The target is a Flavobacterium type II toxin-antitoxin system toxin of the RelE/ParE family: MKKKGYTLEIKEEARLDIFESYYYYSELNKDLGIRFLKYIESTITDITVNPEHYQIKRSPYREAIVSKFPFVVVYQFTGNAIIVFSVFNTWRNPSKKPL

The starting binder is a nanobody, numbered sequentially along its chain: QVQLQESGGGLVQAGGSLRLSCAVSGSTYPIDIMDWYRQAPGKQRELVASLISGVGTKYADSVKGRFTITRDNAKNTVYLQMNSLKPEDTAVYYCHAYNLLGPYLGGDSEYWGQGTQVTVSS

Predicted complex (target, then binder):
């Protein structure tokens, strides 16, 4: 049963991060793009179930690690709202993280 | 429930054209990704063309310049215009849809059509 009471917003920048990475992985392997999307989806679901589970890395932002892929989901939980700001490739230079 | 129905396949001579359609029904929210995949006998399924809402379109190198993916929002239909067809394009073509928030909204994230056969004769 899905968690109720929290709102979820995915910022356009995060949506673009996800789908540009989907293109990248799909070119490498026909199944890899779809697998990437499923792990992102699982990570967002875990956030919605327990938004305070993941560590605040740079206040007020939390980072949820994406299993099997070198990505983190950067989000904020305030009041009853979950806002996903970016999906960052952890193999990139951390100084390029948008938050 | 989201359902995808492909149509427009058939037999065509090399150098000819076909237009595939994928009618989308049962969606109560925008679909993030609409793709065409194909699978030739004995081969693995491969991505042919993608249309990502807000991002753009992408094509496999083998079809670039010959195939065009488009969307008619009024008809909720995605098309694959296939020109300059080659025998190597012979495959079952599948429409694929993805929505990131589907499971959050009580649905699935991924949907596949049943496929439509395209046969290009020399």
């Amino acid at each position: 049963m899905k968690k109720k009471g929290y709102t979820l917003e995915i910022k356009e920048e995060a949506r673009l991060d996800i789908f540009e990475s989907y293109y990248y992985y799909s070119e490498l392997n026909k199944d890899l793009g779809i697998r990437f999307l499923k792990y992102i989806e699982s990570t967002i679901t875990d956030i919605t179930v327990n938004p305070e589970h993941y560590q605040i890395k740079r206040s007020p932002y939390r980072e949820a690690i994406v299993s099997k892929f070198p990505f983190v989901v950067v989000y904020q939980f305030t009041g009853n709202a979950i806002i996903v700001f970016s999906v960052f490739n952890t193999w990139r230079n951390p100084s390029k993280k948008p938050l | 429930q989201v359902q995808l129905q492909e149509s427009g396949g058939g037999l065509v001579q090399a150098g000819g054209s076909l237009r595939l359609s994928c009618a989308v029904s049962g969606s109560t929210y925008p679909i993030d990704i609409m793709d065409w995949y194909r699978q030739a006998p004995g081969k693995q399924r491969e991505l042919v063309a993608s249309l990502i809402s807000g991002v753009g379109t992408k094509y496999a190198d083998s079809v670039k310049g010959r195939f065009t993916i488009t969307r008619d929002n009024a008809k909720n239909t995605v098309y694959l215009q296939m020109n300059s067809l080659k025998p190597e394009d012979t495959a079952v073509y599948y429409c694929h849809a993805y929505n990131l928030l589907g499971p959050y909204l009580g649905g699935d994230s991924e949907y596949w059509g049943q496929g439509t056969q395209v046969t290009v004769s020399s």

The site is mostly helical. CDR1 and CDR2 meet the target's Arg15, Phe19, Tyr22 and Tyr23, while CDR3 covers its Leu37, Glu41 and Ile44 and reaches Leu8 and Ile10 on a strand. All structures and outcomes here are computed, and none comes from an experiment. Each variant is compared with the reference, the best design so far.

The first variant, p.Ser50Ala/p.Ile52Ala/p.Val55Met/p.Tyr98Arg, ranks far worse. No reliable pose emerges. The edits remove Ile52 from target Phe19 and the Tyr98 ring from target Leu37, both plausible losses of hydrophobic packing.

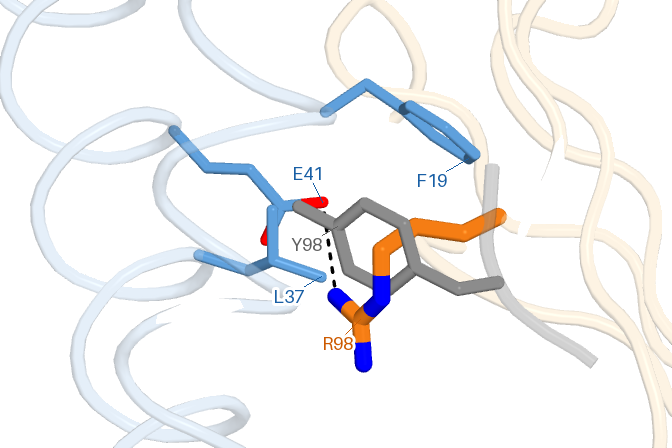
Binder p.Tyr98Arg near target Phe19, Leu37 and Glu41, with the old side chain gray, the new one orange and the target blue. Dashes in these pictures mark polar contacts in a single prediction; the text goes by what most predictions agree on, which may be fewer bonds.

p.Leu51Pro/p.Leu100Gly is expected to hurt badly. Again the binder cannot be placed with confidence. Glycine has nothing to replace Leu100 against target Ile10 and Ile44, and proline may distort CDR2.

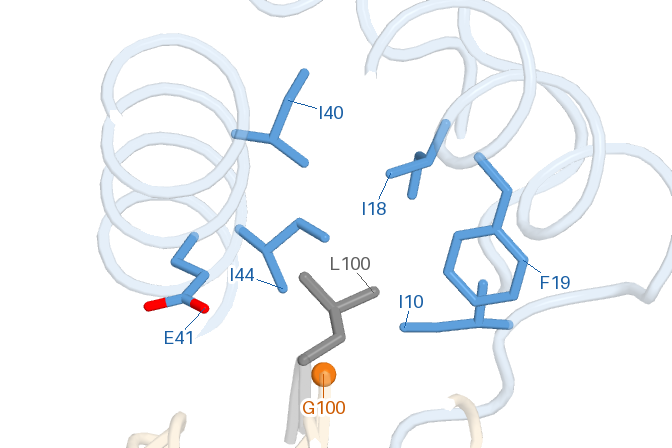
Binder p.Leu100Gly near target Ile10, Glu41 and Ile44.

p.Asp35Phe/p.Ile52Leu/p.Gly56Leu/p.Pro103Leu comes out behind in the prediction. The leucines add contacts with target Arg15, Leu16 and Glu41, but Phe35 trades a hydrogen bond to target Tyr22 for packing, and binder Tyr98 loses its bond to the target backbone. The extra bulk may not repay those polar losses.

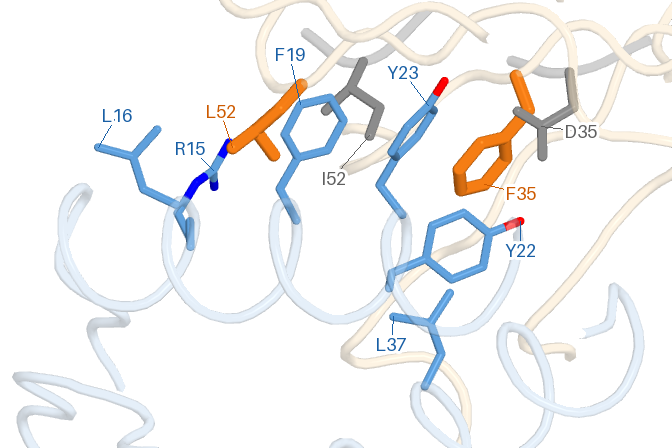
Binder p.Ile52Leu/p.Asp35Phe near target Arg15, Leu16, Phe19 and Tyr22.

With p.Ser53Leu/p.Thr57Ser, the design ranks better and becomes the reference. Position 53 loses its backbone hydrogen bond to target Arg15, and neither new residue touches the target steadily. Binder Ser109 gains a bond to target Lys38, but the contacts do not really explain the improvement.

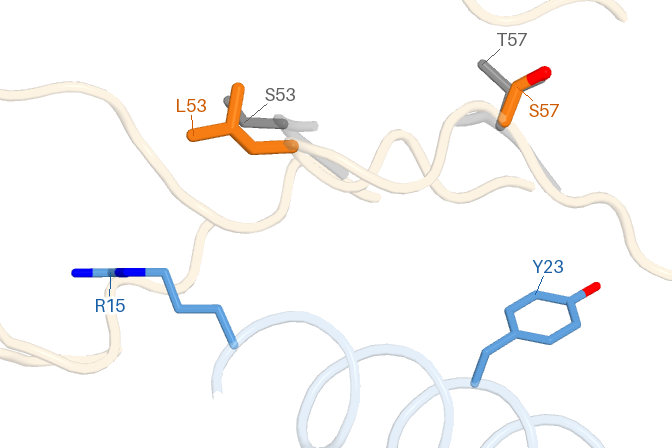
Binder p.Ser53Leu/p.Thr57Ser near target Arg15 and Tyr23.

p.Asp32Phe/p.Pro103Gln falls far behind in the prediction. The pose becomes uncertain. Pro103 only grazed the target, so the likelier cost is at CDR1, where phenylalanine cannot replace the Asp32 salt bridge to target Arg15.

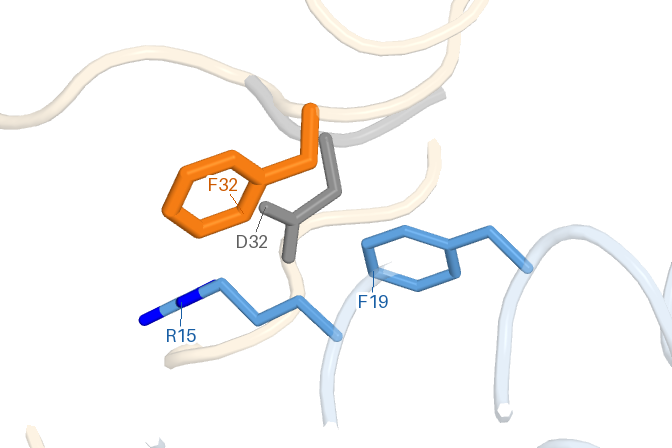
Binder p.Asp32Phe, overlaid on the earlier pose, near target Arg15 and Phe19.

p.Leu100Phe/p.Gly102Arg is expected to help, and both CDR3 edits carry forward. Leu100 touched target Ile10, Glu41 and Ile44; Phe100 gives up Ile10 but adds Ile18, Phe19, Leu37 and Ile40, a greasy patch that suits a ring. Arg102 only brushes target Glu41, while binder Leu101 gains a backbone hydrogen bond to it. Either edit could be responsible.

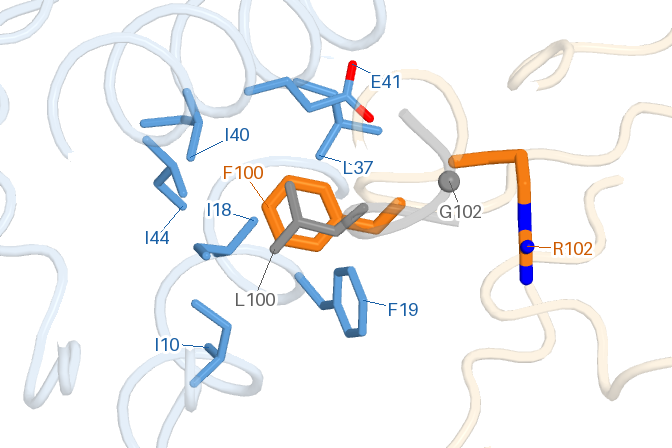
Binder p.Leu100Phe/p.Gly102Arg near target Ile18, Phe19, Leu37, Ile40 and Glu41.

The variant p.Asp32Thr/p.Ile52Val/p.Leu53Val/p.Tyr98Met ranks much worse. Met98 still packs on target Leu37 but cannot match the tyrosine's hydrogen bond to Glu41. Thr32 and Val53 lose touch with the target, and although Val52 stays on target Phe19, binder Ile33 and Phe100 leave it. The damage looks distributed.

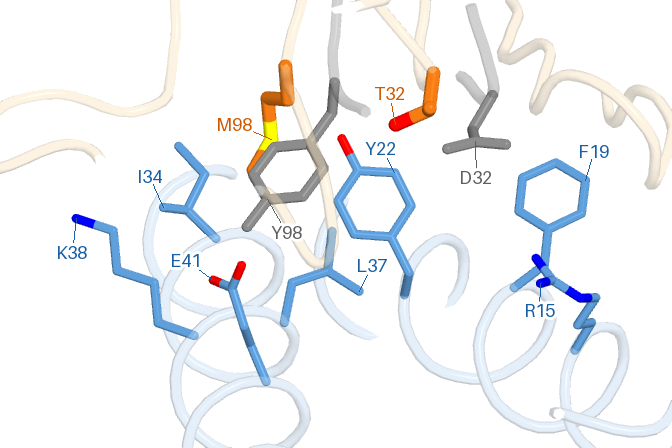
Binder p.Tyr98Met/p.Asp32Thr near target Arg15, Phe19, Leu37 and Glu41.

p.Tyr98Gly/p.Phe100Ala comes out a long way behind in the prediction. Gly98 makes no lasting contact, Ala100 keeps only target Leu37, and the pose shifts. Removing both rings probably leaves the hydrophobic patch poorly covered.

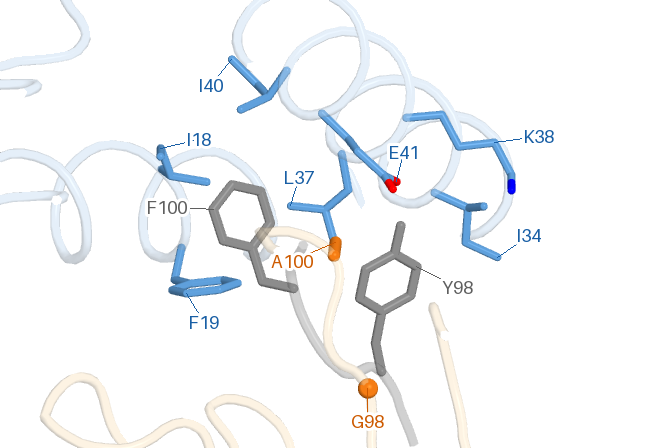
Binder p.Phe100Ala/p.Tyr98Gly near target Phe19, Leu37, Ile40 and Glu41.

p.Asp32Trp/p.Tyr98Gln is expected to hurt considerably. The nanobody docks differently: Trp32 leaves target Phe19 for the patch Phe100 occupied, and Gln98 holds neither target Leu37 nor Glu41. A well-packed tryptophan apparently does not compensate for losing the original arrangement.

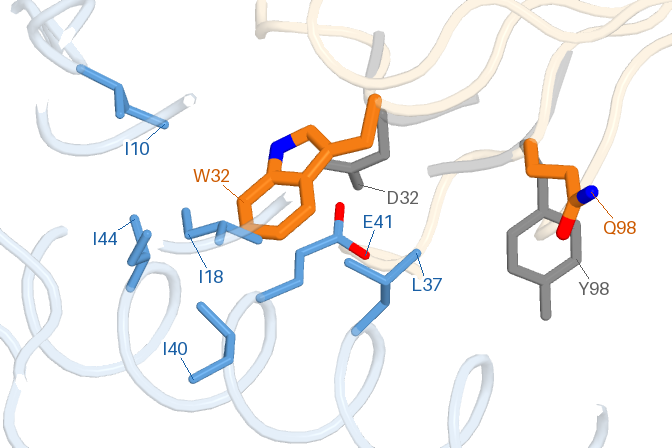
Binder p.Asp32Trp/p.Tyr98Gln near target Ile18, Leu37, Ile40 and Ile44, with the old binder overlaid on the new pose.

p.Val55Phe/p.Tyr104Arg ranks worse. Phe55 packs against target Leu16, Phe19 and Glu20, which valine only skimmed, but the salt bridge from binder Lys58 to Glu20 disappears. Arg104 abandons the tyrosine's contacts with target Leu8 and Thr48, an uncharged surface that probably prefers a ring.

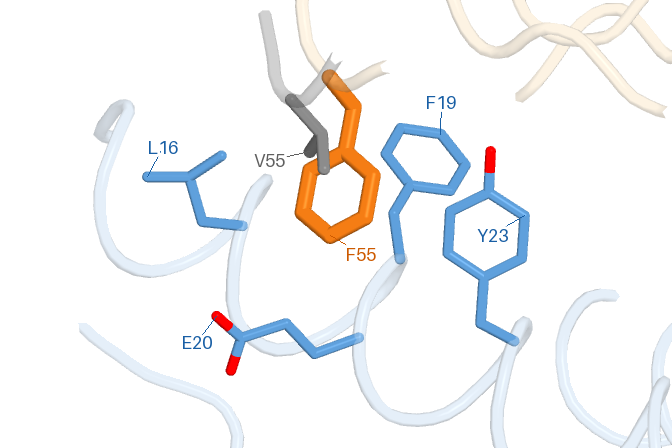
Binder p.Val55Phe near target Leu16, Phe19 and Glu20.

p.Lys58Leu/p.Asn99Leu/p.Pro103Gly/p.Asp108Glu comes out ahead in the prediction and is the new reference. Leu58 gives up the salt bridge to target Glu20, keeps Tyr23 and extends along the helix to Ser26 and Glu27. Binder Asp35 switches from target Tyr22 to a salt bridge with Lys30, and binder Ile52 picks up Tyr22. The other three edited residues make little or no contact, so closer packing by CDR2 is a plausible, though unisolated, cause.

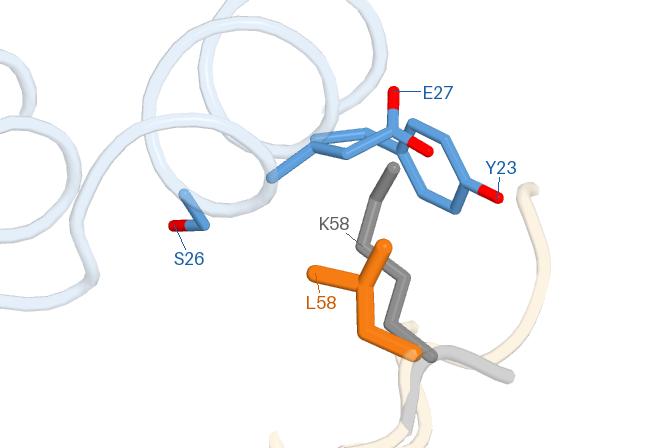
Binder p.Lys58Leu near target Tyr23, Ser26 and Glu27, with the old binder overlaid on the new pose.

For p.Ile52Phe/p.Phe100Tyr, the ranking is far worse. The pose moves, Phe52 loses target Tyr22 and Tyr23, and Tyr100 retains only target Glu41. A hydroxyl may be costly to bury in the hydrophobic patch, and the ring at 52 may fit poorly too.

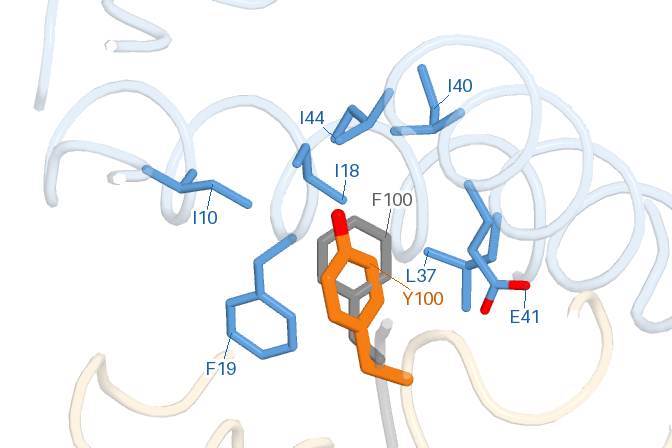
Binder p.Phe100Tyr near target Ile18, Phe19, Leu37, Ile40 and Glu41.

p.Val55Arg/p.Gly56Lys/p.Tyr104Phe/p.Leu105Ser ranks about level, so the reference stays. Arg55 drops valine's packing on target Phe19, Glu20 and Tyr23, while Lys56 settles against Tyr23. Phe104 moves from target Thr48 to Thr45, and position 105 remains out of contact. These positions seem tolerant, unless gains and losses cancel.

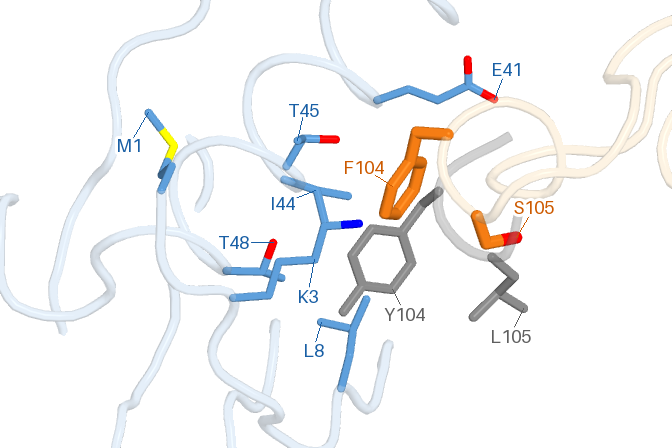
Binder p.Tyr104Phe/p.Leu105Ser near target Leu8, Thr45 and Thr48.

A large setback is predicted for p.Gly56Val/p.Ser57Asn/p.Phe100Asp/p.Arg102Ser, which is expected to hurt. No dependable pose is found. Asp100 is the chief suspect, since it would put a negative charge among the target's hydrophobic residues and beside its Glu41.

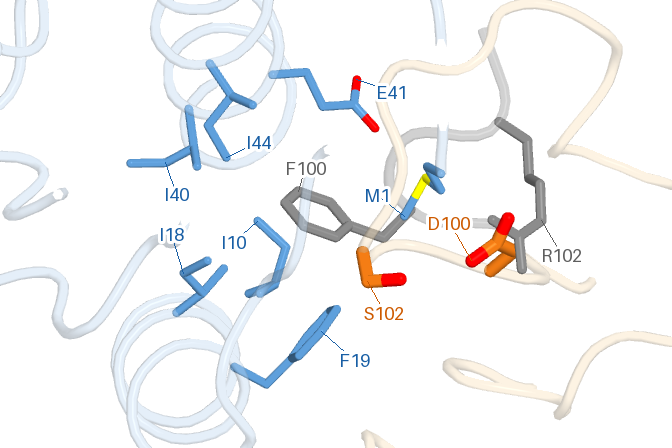
Binder p.Phe100Asp/p.Arg102Ser, overlaid on the earlier pose, near target Ile18, Phe19, Ile40 and Glu41.

p.Ser57Thr/p.Phe100Leu comes out roughly even in the prediction and is not kept. Thr57 preserves the backbone hydrogen bond to target Tyr23. Leu100 touches only target Phe19 and Glu41, but binder Tyr98 now also reaches Phe19. Position 100 thus seems to need hydrophobic bulk more than aromaticity.

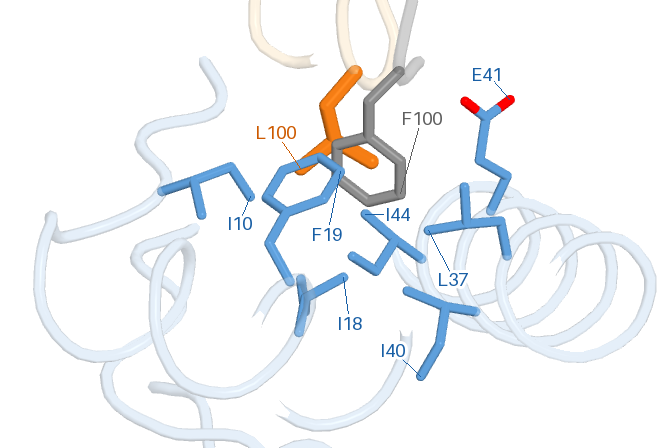
Binder p.Phe100Leu near target Phe19, Leu37, Ile40 and Glu41.

p.Ser57Thr/p.Leu105Arg is expected to make little difference, and the reference stands. The bond from 57 to target Tyr23 survives, as expected of a backbone contact, and Arg105 stays clear of the target, as leucine did.

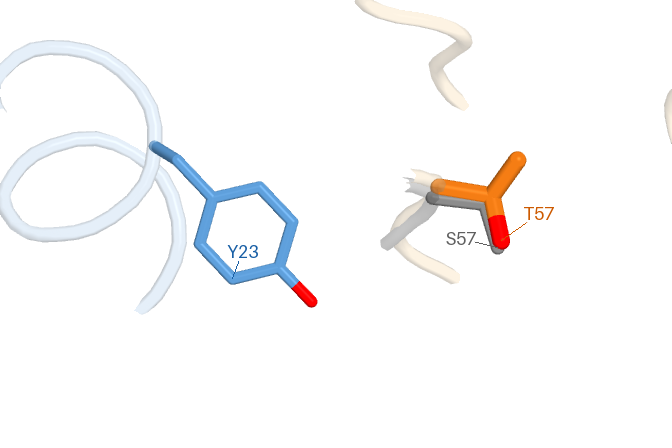
Binder p.Ser57Thr near target Tyr23.

p.Ile33Ser/p.Ile52Tyr/p.Leu99Ile/p.Leu101Ile ranks far worse. The model gives no trustworthy pose. Ile33 and Ile52 both packed on target Phe19 and Tyr22, and serine may be too small and tyrosine too large there. Replacing Leu101 could also disturb its hold on target Ile10, Glu41 and Ile44.

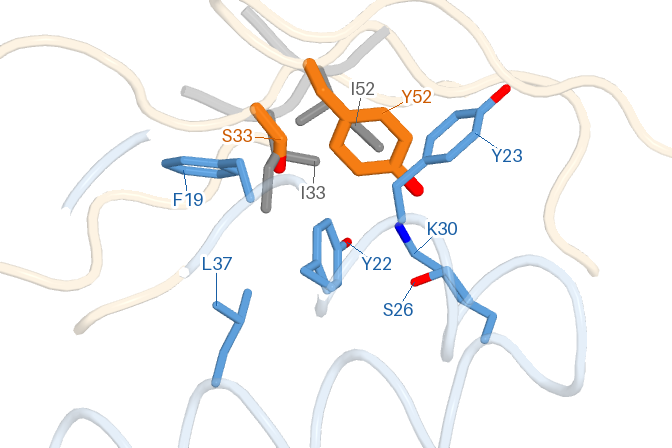
Binder p.Ile52Tyr/p.Ile33Ser near target Phe19, Tyr22 and Tyr23.

p.Asp35Tyr/p.Ile52Trp lands well behind in the prediction, by a wide margin. Trp52 keeps isoleucine's three aromatic partners and adds target Ser26, but Tyr35 forfeits the salt bridge to target Lys30 and merely grazes Tyr22. Binder Tyr98 also loses packing, so the lost charge, crowding or both may be responsible.

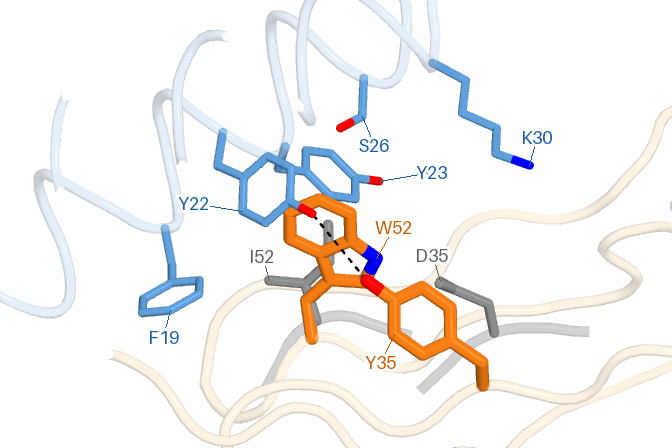
Binder p.Ile52Trp/p.Asp35Tyr near target Phe19, Tyr22, Tyr23 and Lys30.

The best design carries p.Ser53Leu/p.Thr57Ser/p.Lys58Leu/p.Asn99Leu/p.Leu100Phe/p.Gly102Arg/p.Pro103Gly/p.Asp108Glu and ranks far better than the start, with a confidently predicted interface: QVQLQESGGGLVQAGGSLRLSCAVSGSTYPIDIMDWYRQAPGKQRELVASLILGVGSLYADSVKGRFTITRDNAKNTVYLQMNSLKPEDTAVYYCHAYLFLRGYLGGESEYWGQGTQVTVSS

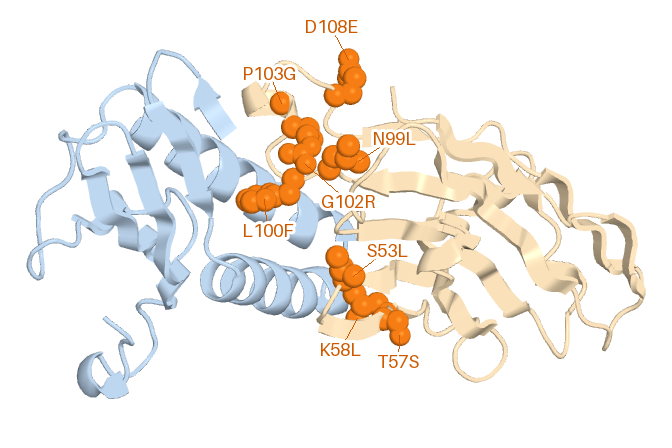
The whole final complex, target pale blue and binder pale orange, with side chains that differ from the start as orange spheres.

Against this target, the predictions favor a hydrophobic center flanked by charge pairs. In CDR3, that means phenylalanine or leucine at 100 facing the target's patch around Phe19 and Leu37, Tyr98 packing on target Leu37 and bonding to Glu41, and Leu101 against target Ile10 and Ile44. Binder Ile33 and Ile52 cover target Phe19 and Tyr22, Leu58 lies along target Tyr23, and Asp32 and Asp35 pair with target Arg15 and Lys30. Binder positions 55 and 105 look permissive, 57 takes serine or threonine, and 104 takes tyrosine or phenylalanine. Because edits came in groups, the warnings are inferences: avoid small or polar residues at 100, rings at 32, 35 and 52, and replacing Tyr98.